The target was a colicin E3-like ribonuclease domain-containing protein from Paenibacillus, possibly just one domain of it: MKTSTDWTGIPGSKYPLLMALRPTNMRNKNQRIYRDAQGYYYHKDALHSEVEVYDTRGKHLGVKTPEGDWHPKKGQDKRKTLKGII

The starting design was a 93-residue minibinder: SRELAERVLREAESYLSSKKGEDEGYFKRTLERIISDLKNSKDPTLRYLYKFLEDIYDDVRKGKTSVKTAVKGFKDFIESDELEELREELRSQ

In silico complex, binder last:
Amino acid sequence: MKTSTDWTGIPGSKYPLLMALRPTNMRNKNQRIYRDAQGYYYHKDALHSEVEVYDTRGKHLGVKTPEGDWHPKKGQDKRKTLKGII
Amino acid sequence: SRELAERVLREAESYLSSKKGEDEGYFKRTLERIISDLKNSKDPTLRYLYKFLEDIYDDVRKGKTSVKTAVKGFKDFIESDELEELREELRSQ
Repeated sequence: MKTSTDWTGIPGSKYPLLMALRPTNMRNKNQRIYRDAQGYYYHKDALHSEVEVYDTRGKHLGVKTPEGDWHPKKGQDKRKTLKGII
Repeated sequence: SRELAERVLREAESYLSSKKGEDEGYFKRTLERIISDLKNSKDPTLRYLYKFLEDIYDDVRKGKTSVKTAVKGFKDFIESDELEELREELRSQ
């Protein structure tokens, strides 16, 4: 029997995906935004063990696991944006 | 090290309680000092603080953000859950 980690109570700085990224001075939905070397934006989700991923213009690209793998079912949501924040 | 973390957090808290925080020169000198102290640390949490401070310092230098906004972010980061374990560890002795 195997249990998965509940990452929602864990700071984003501890996520394998986010720990190597640069923490920014910005938040979306009270979650700190992180930035990679290509300029993409990331922030953890408040309710799920997930990370939202956005391109350099703040357009939502999809969802990754805390470990950095693309989510097998959740993808791009055009309603999600960092416009007005970045 | 623990001693470095204690010194840096004490310096940051002293700066953030100061009424001179919006002065650009004072902001830059303070951050340069803290960044220099953190430059060679191998502690993962202190490396994380280093990255954050370097970013806001550079943003102010380049005119991408105001000193006021950068100081607010600095205070938010120092008080954040990203640093909570470090703050609690230093209290417990």

The site centred on the target's M19 to N25 loop, together with P11, the helical G12 to K14, and strand residues R27, R32, Y34 and R35. It offered several positive charges, polar groups, and the rings of P23 and Y34 to pack against. The binder met it with helices 3, 4 and 5.

All structures and binding changes here are computational predictions, not experimental observations. Each candidate was built on, and compared with, the incumbent, the best design up to that point.

## Position 73

G73->Y caused a large predicted loss. The glycine, in binder helix 4, only grazed target N25, and with tyrosine the complex could not be modelled with confidence. Probably the helix lay too close to the target loop to admit a ring.

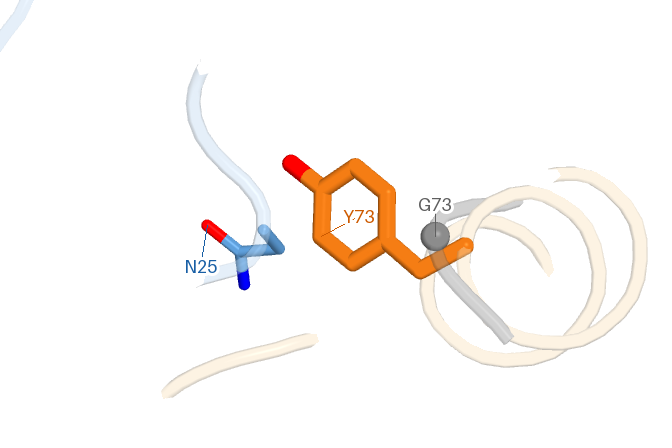
G73->Y near target N25, with the old side chain in gray, the new one in orange and target residues in blue. Only one of the repeated predictions is pictured each time, with dashes for its possible hydrogen bonds; the text goes by what most predictions agree on, which may be fewer bonds.

## Glutamine at 82

E82->Q scored far below the incumbent. From helix 5, the glutamate had packed on target S13, formed a salt bridge with R32 and hydrogen-bonded to Y34. Glutamine keeps the shape without the charge, and it gave no reliable binding mode, suggesting that the charge mattered.

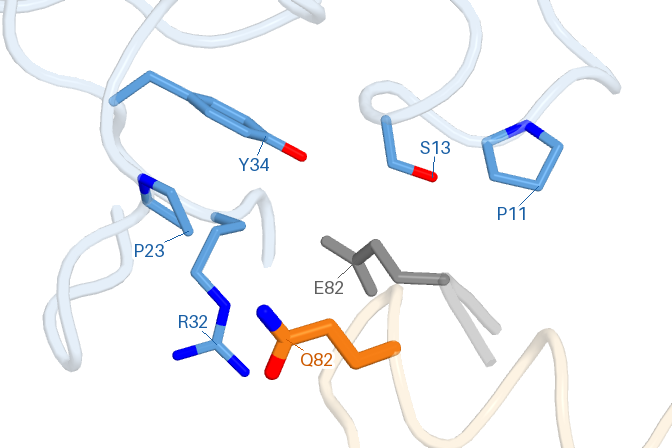
E82->Q with target S13, R32 and Y34.

## Positions 51, 56 and 76

With K51->Y/I56->T/D76->Y, the modelled interface deteriorated sharply. In helix 3, K51 had packed on target P23 and hydrogen-bonded through its backbone to R22, while I56 rested on N25. D76, in helix 4, had paired with target R27 and R32. The new placement was uncertain, and no one edit could be blamed.

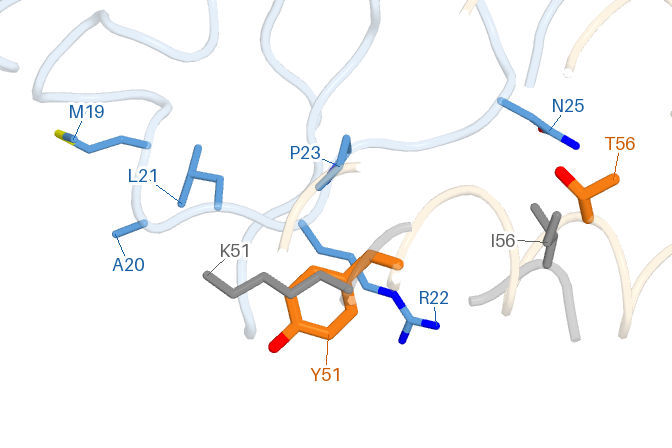
K51->Y and I56->T along target M19 to P23 and N25.

## Asparagine at 82

E82->N was predicted to destabilize the complex severely. Asparagine can hydrogen-bond, but it is shorter than glutamate and cannot form the salt bridge to target R32. Like glutamine, it left the docking unresolved.

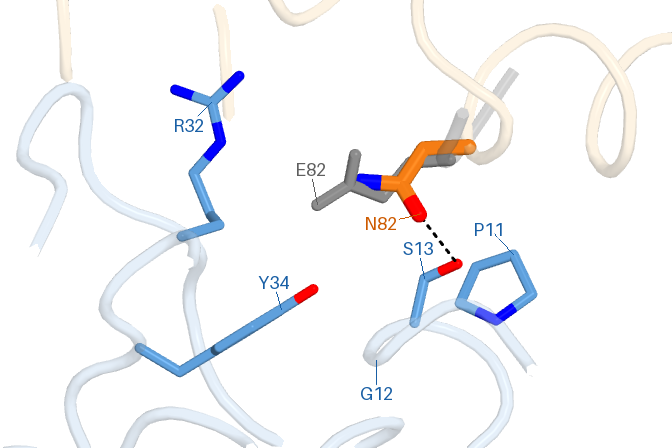
E82->N with target S13, R32 and Y34.

## Positions 51, 52 and 55

K51->R/F52->L/D55->K was predicted to impair binding greatly. F52 had lain across target P23, T24 and N25, beside K51, while D55 just brushed R22 and P23. No dependable arrangement emerged. Losing the ring and putting a lysine near target R22 were both plausible costs.

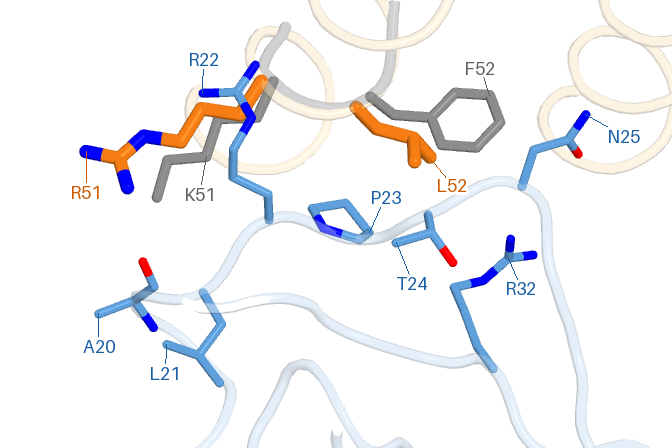
F52->L and K51->R, laid onto the earlier design's pose, beside target R22 to N25.

## Tyrosine at 82

E82->Y also brought a large predicted loss. Tyrosine put a bulky, neutral ring where the carboxylate had met target R32 and Y34, and the binder could not be placed reliably. The simplest reading was again a need for negative charge.

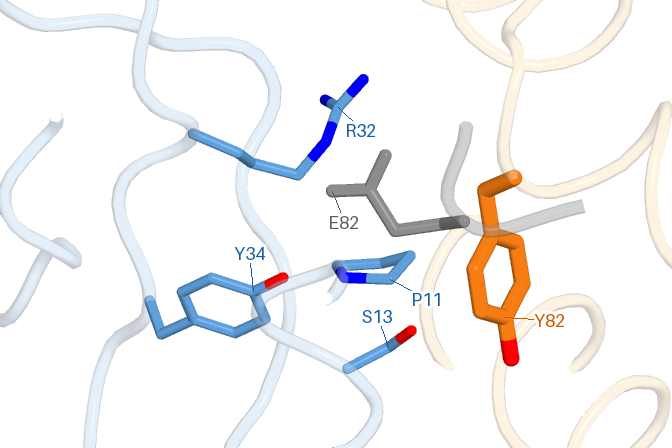
E82->Y, laid onto the earlier design's pose, with target S13, R32 and Y34.

## Position 55

D55->S improved the modelled interface greatly and became the incumbent. Where aspartate had hardly reached target R22 and P23, serine hydrogen-bonded to the backbone of P23. A hydroxyl can donate to a backbone carbonyl and a carboxylate cannot, which probably explained the gain. It came even though binder K64 now sat near the like charge of target R35.

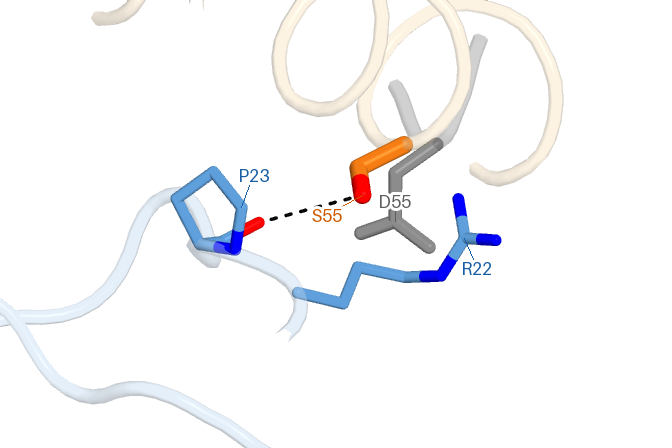
D55->S beside target R22 and P23.

## Positions 52, 54 and 81

F52->N/E54->W/D81->W scored far below the new incumbent. It removed the ring covering target P23 to N25 and the acid paired with R22, and added bulk where D81 had skimmed P11. Without a trustworthy model of the complex, these effects could not be separated.

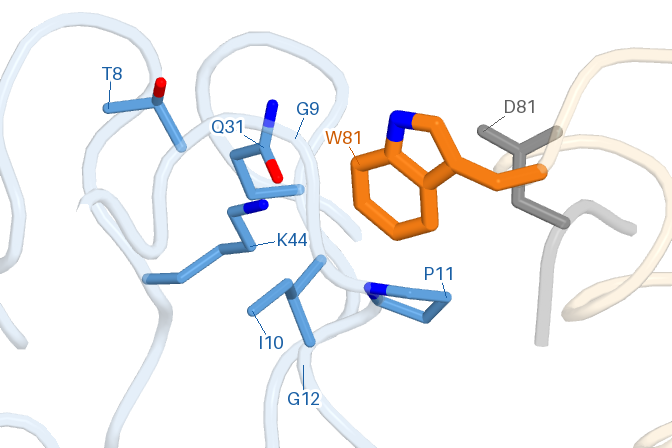
D81->W near target T8 to G12, Q31 and K44.

## Position 80

S80->E gave a clear predicted gain and was carried forward. The serine, in the loop before helix 5, had no steady target contact, whereas glutamate reached both R27 and R32 with salt bridges. Its length and charge seemed to suit this arginine pair. In exchange, binder E82 let go of R32, and binder Y48 stopped packing on target Y34.

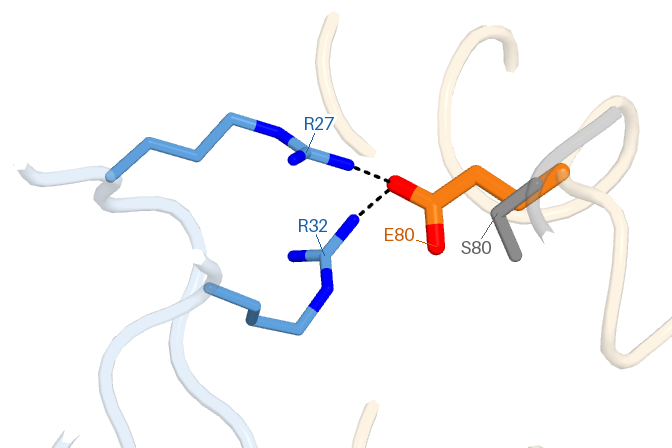
S80->E with target R27 and R32.

## Positions 54, 69 and 82

For E54->T/T69->I/E82->L, the predicted loss was large. Position 54 lost its backbone hydrogen bond to target R22, and position 82 its packing, by then on P11. Isoleucine at 69, in helix 4, kept the bond to target N25, which used the binder's main chain. Binder D81 replaced E80 as the partner of R32. The lost contacts offered a likelier explanation than the isoleucine, though nothing isolated them.

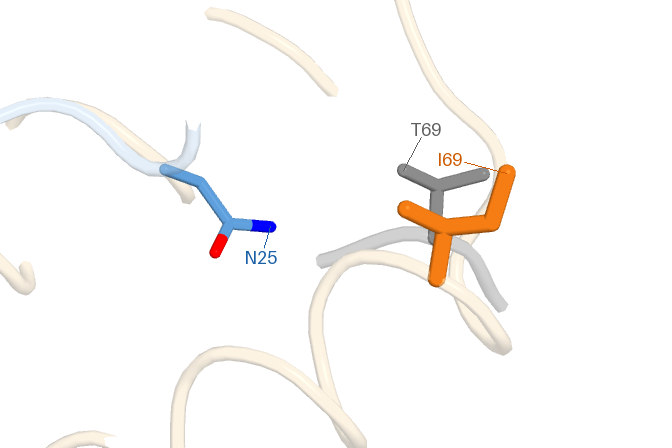
T69->I beside target N25.

## Position 70

A70->N scored plainly below the incumbent. The helix 4 alanine had made only glancing contact with target N25, and asparagine added a hydrogen bond to it. The contacts did not explain the loss, and an extra hydrogen bond was evidently no guarantee of a better score.

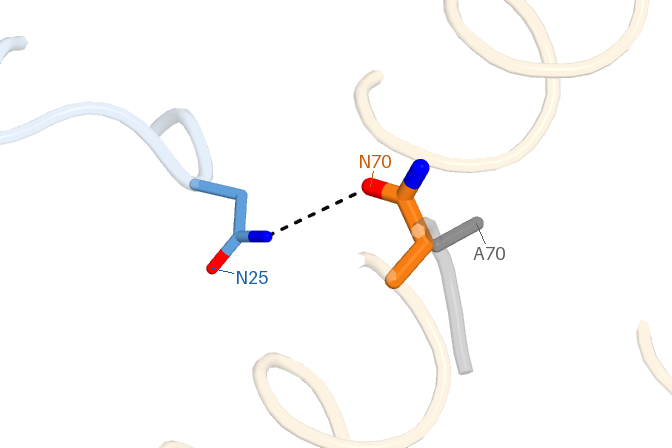
A70->N beside target N25.

## Positions 51, 73 and 82

K51->R/G73->V/E82->M was predicted to destabilize the complex badly, and its geometry was uncertain. In the incumbent, K51 hydrogen-bonded to the backbone of target M19 and packed on P23, and E82 rested on P11. Valine may have crowded target N25, as suspected for tyrosine at 73, but the other edits could equally have contributed.

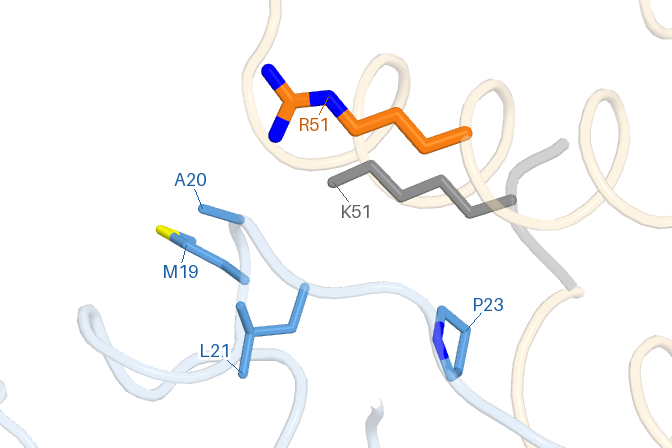
K51->R with target M19, A20, L21 and P23.

## Positions 51, 52 and 77

The modelled interface deteriorated greatly with K51->E/F52->Y/F77->M. Glutamate at 51 traded target M19 and P23 for packing and a salt bridge with R22. Tyrosine at 52 kept the ring's contacts and added a hydrogen bond to N25, and methionine at 77 still packed on R32. Binder Y48 regained its packing on Y34, but T69 lost its bond to N25. The new polar contacts may not have repaid the loss of these backbone bonds.

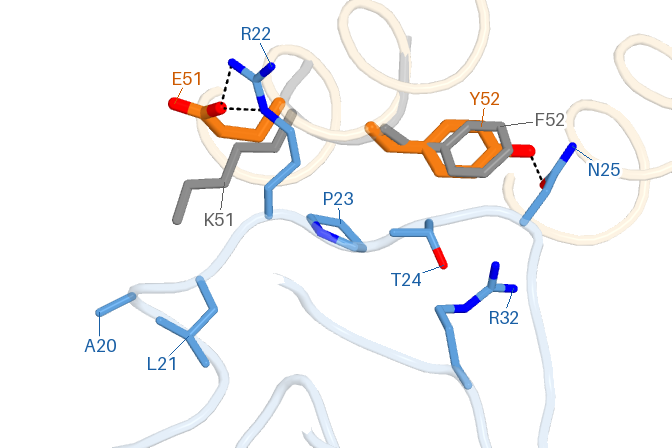
F52->Y and K51->E along target A20 to N25, with R32.

## Position 48

Y48->T was predicted to impair binding severely. This helix 3 tyrosine had packed on target S13 and P23 and hydrogen-bonded to Y34. Threonine scarcely reached P23, and although binder E82 picked up a hydrogen bond to Y34, that did not compensate. The position appeared to need a long side chain spanning these parts of the site.

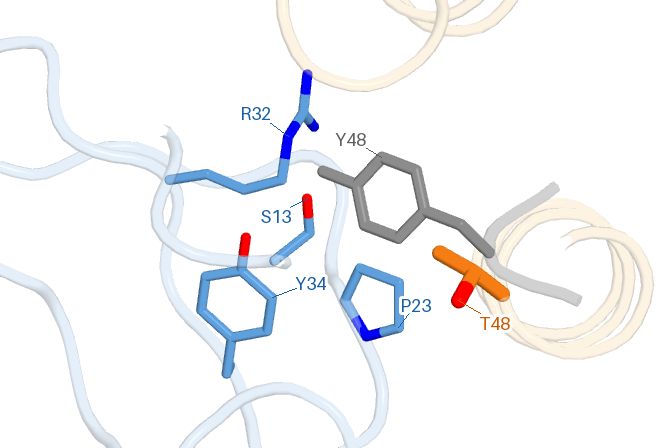
Y48->T with target S13, P23 and Y34.

## Position 35

I35->M scored about level with the incumbent and was not kept. Neither residue at this helix 2 position made steady contact with the target, so little change was to be expected from swapping one hydrophobic side chain for another.

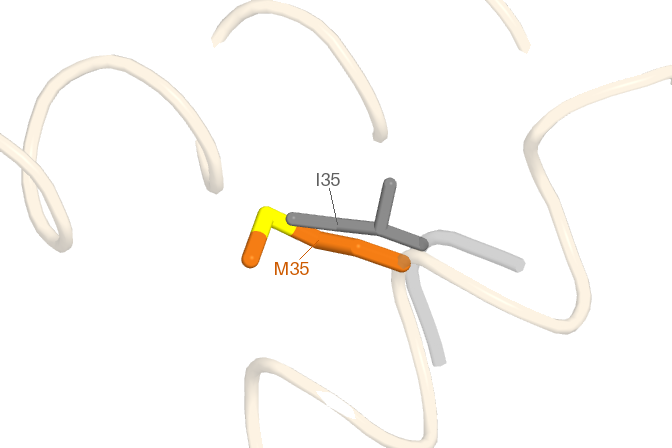
I35->M, with no target residue close enough to be drawn.

## Positions 51, 52 and 56

K51->Y/F52->I/I56->K produced a large predicted loss and no convincing placement. Together, the original residues had held the target loop at M19 and from P23 to N25. Replacing them all at once probably spoiled the fit of helix 3 against it.

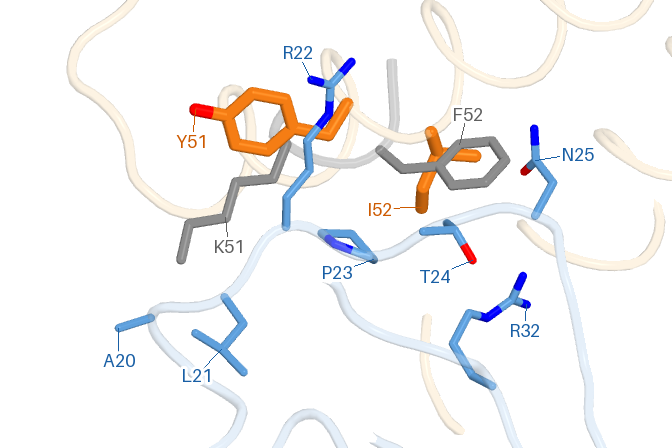
F52->I and K51->Y along target A20 to N25, with R32.

## Positions 48, 51 and 77

Y48->R/K51->Q/F77->V scored far below the incumbent, with the binder's position left in doubt. It removed the tyrosine spanning target S13, P23 and Y34, the lysine bonded to M19, and the ring against R32. Losing Y48 alone had already been costly, and an arginine there may also have been repelled by this basic surface.

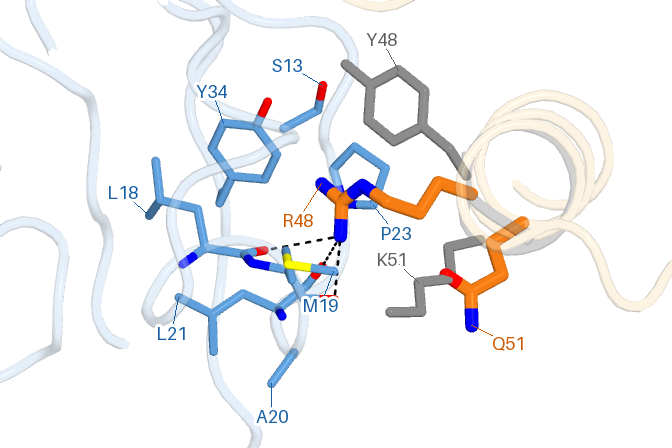
Y48->R and K51->Q with target S13, M19, P23 and Y34.

## Positions 40, 82 and 84

N40->D/E82->D/E84->K was predicted to stabilize the complex by a clear margin and became the incumbent. Glutamate at 82 had only packed on target P11. Aspartate kept that contact, packed on S13, and hydrogen-bonded to both its side chain and its backbone. Binder Y48 also packed on Y34 again.

Positions 40, in a loop, and 84, in helix 5, had no steady target contacts before or after. D82 was therefore the likeliest contributor, though it was never tested alone. With E80 serving target R32, a shorter acid may have fitted better against S13.

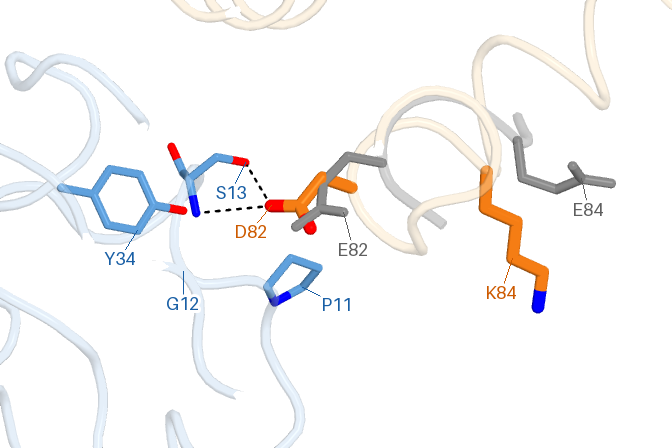
E82->D and E84->K near target P11, G12, S13 and Y34.

## Position 58

D58->Y left predicted binding essentially unchanged, and the incumbent stayed. The helix 3 aspartate had only grazed target R22, and tyrosine found no steady partner, so the position seemed peripheral.

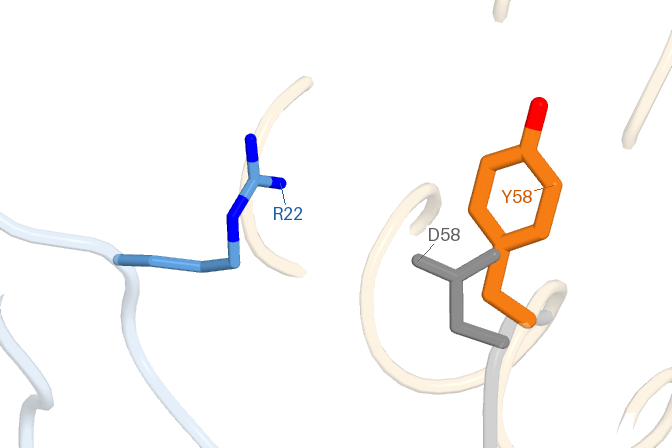
D58->Y near target R22.

## The best design and what the target favors

The best design carried N40->D/D55->S/S80->E/E82->D/E84->K, scored far above the start, and had a confidently modelled interface: SRELAERVLREAESYLSSKKGEDEGYFKRTLERIISDLKDSKDPTLRYLYKFLESIYDDVRKGKTSVKTAVKGFKDFIEEDDLKELREELRSQ

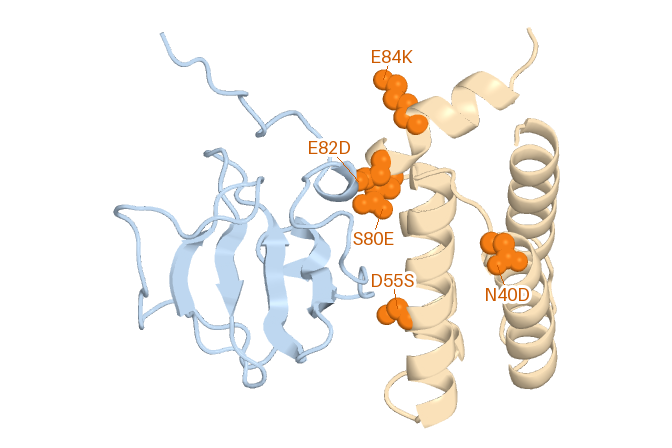
The whole final complex, with the target in pale blue, the binder in pale orange and the side chains that differ from the start as orange spheres.

Along the target loop, the predictions favored tyrosine at binder position 48, spanning S13, P23 and Y34, and a small hydrogen-bond donor, serine, at 55 for the P23 backbone. Binder K51 held target M19 and P23, F52 covered P23 to N25, and I56 and the backbone of T69 met N25. Keeping these, and F77 against target R32, looked prudent, although they were only ever changed in combination.

Elsewhere the predictions favored acids: glutamate at 80 for target R32 and, with that in place, probably aspartate at 82 for S13. They argued against neutral residues at 82, shortening Y48, and enlarging G73 or A70 beside target N25. The substitutions tried at 35 and 58 made no appreciable predicted difference.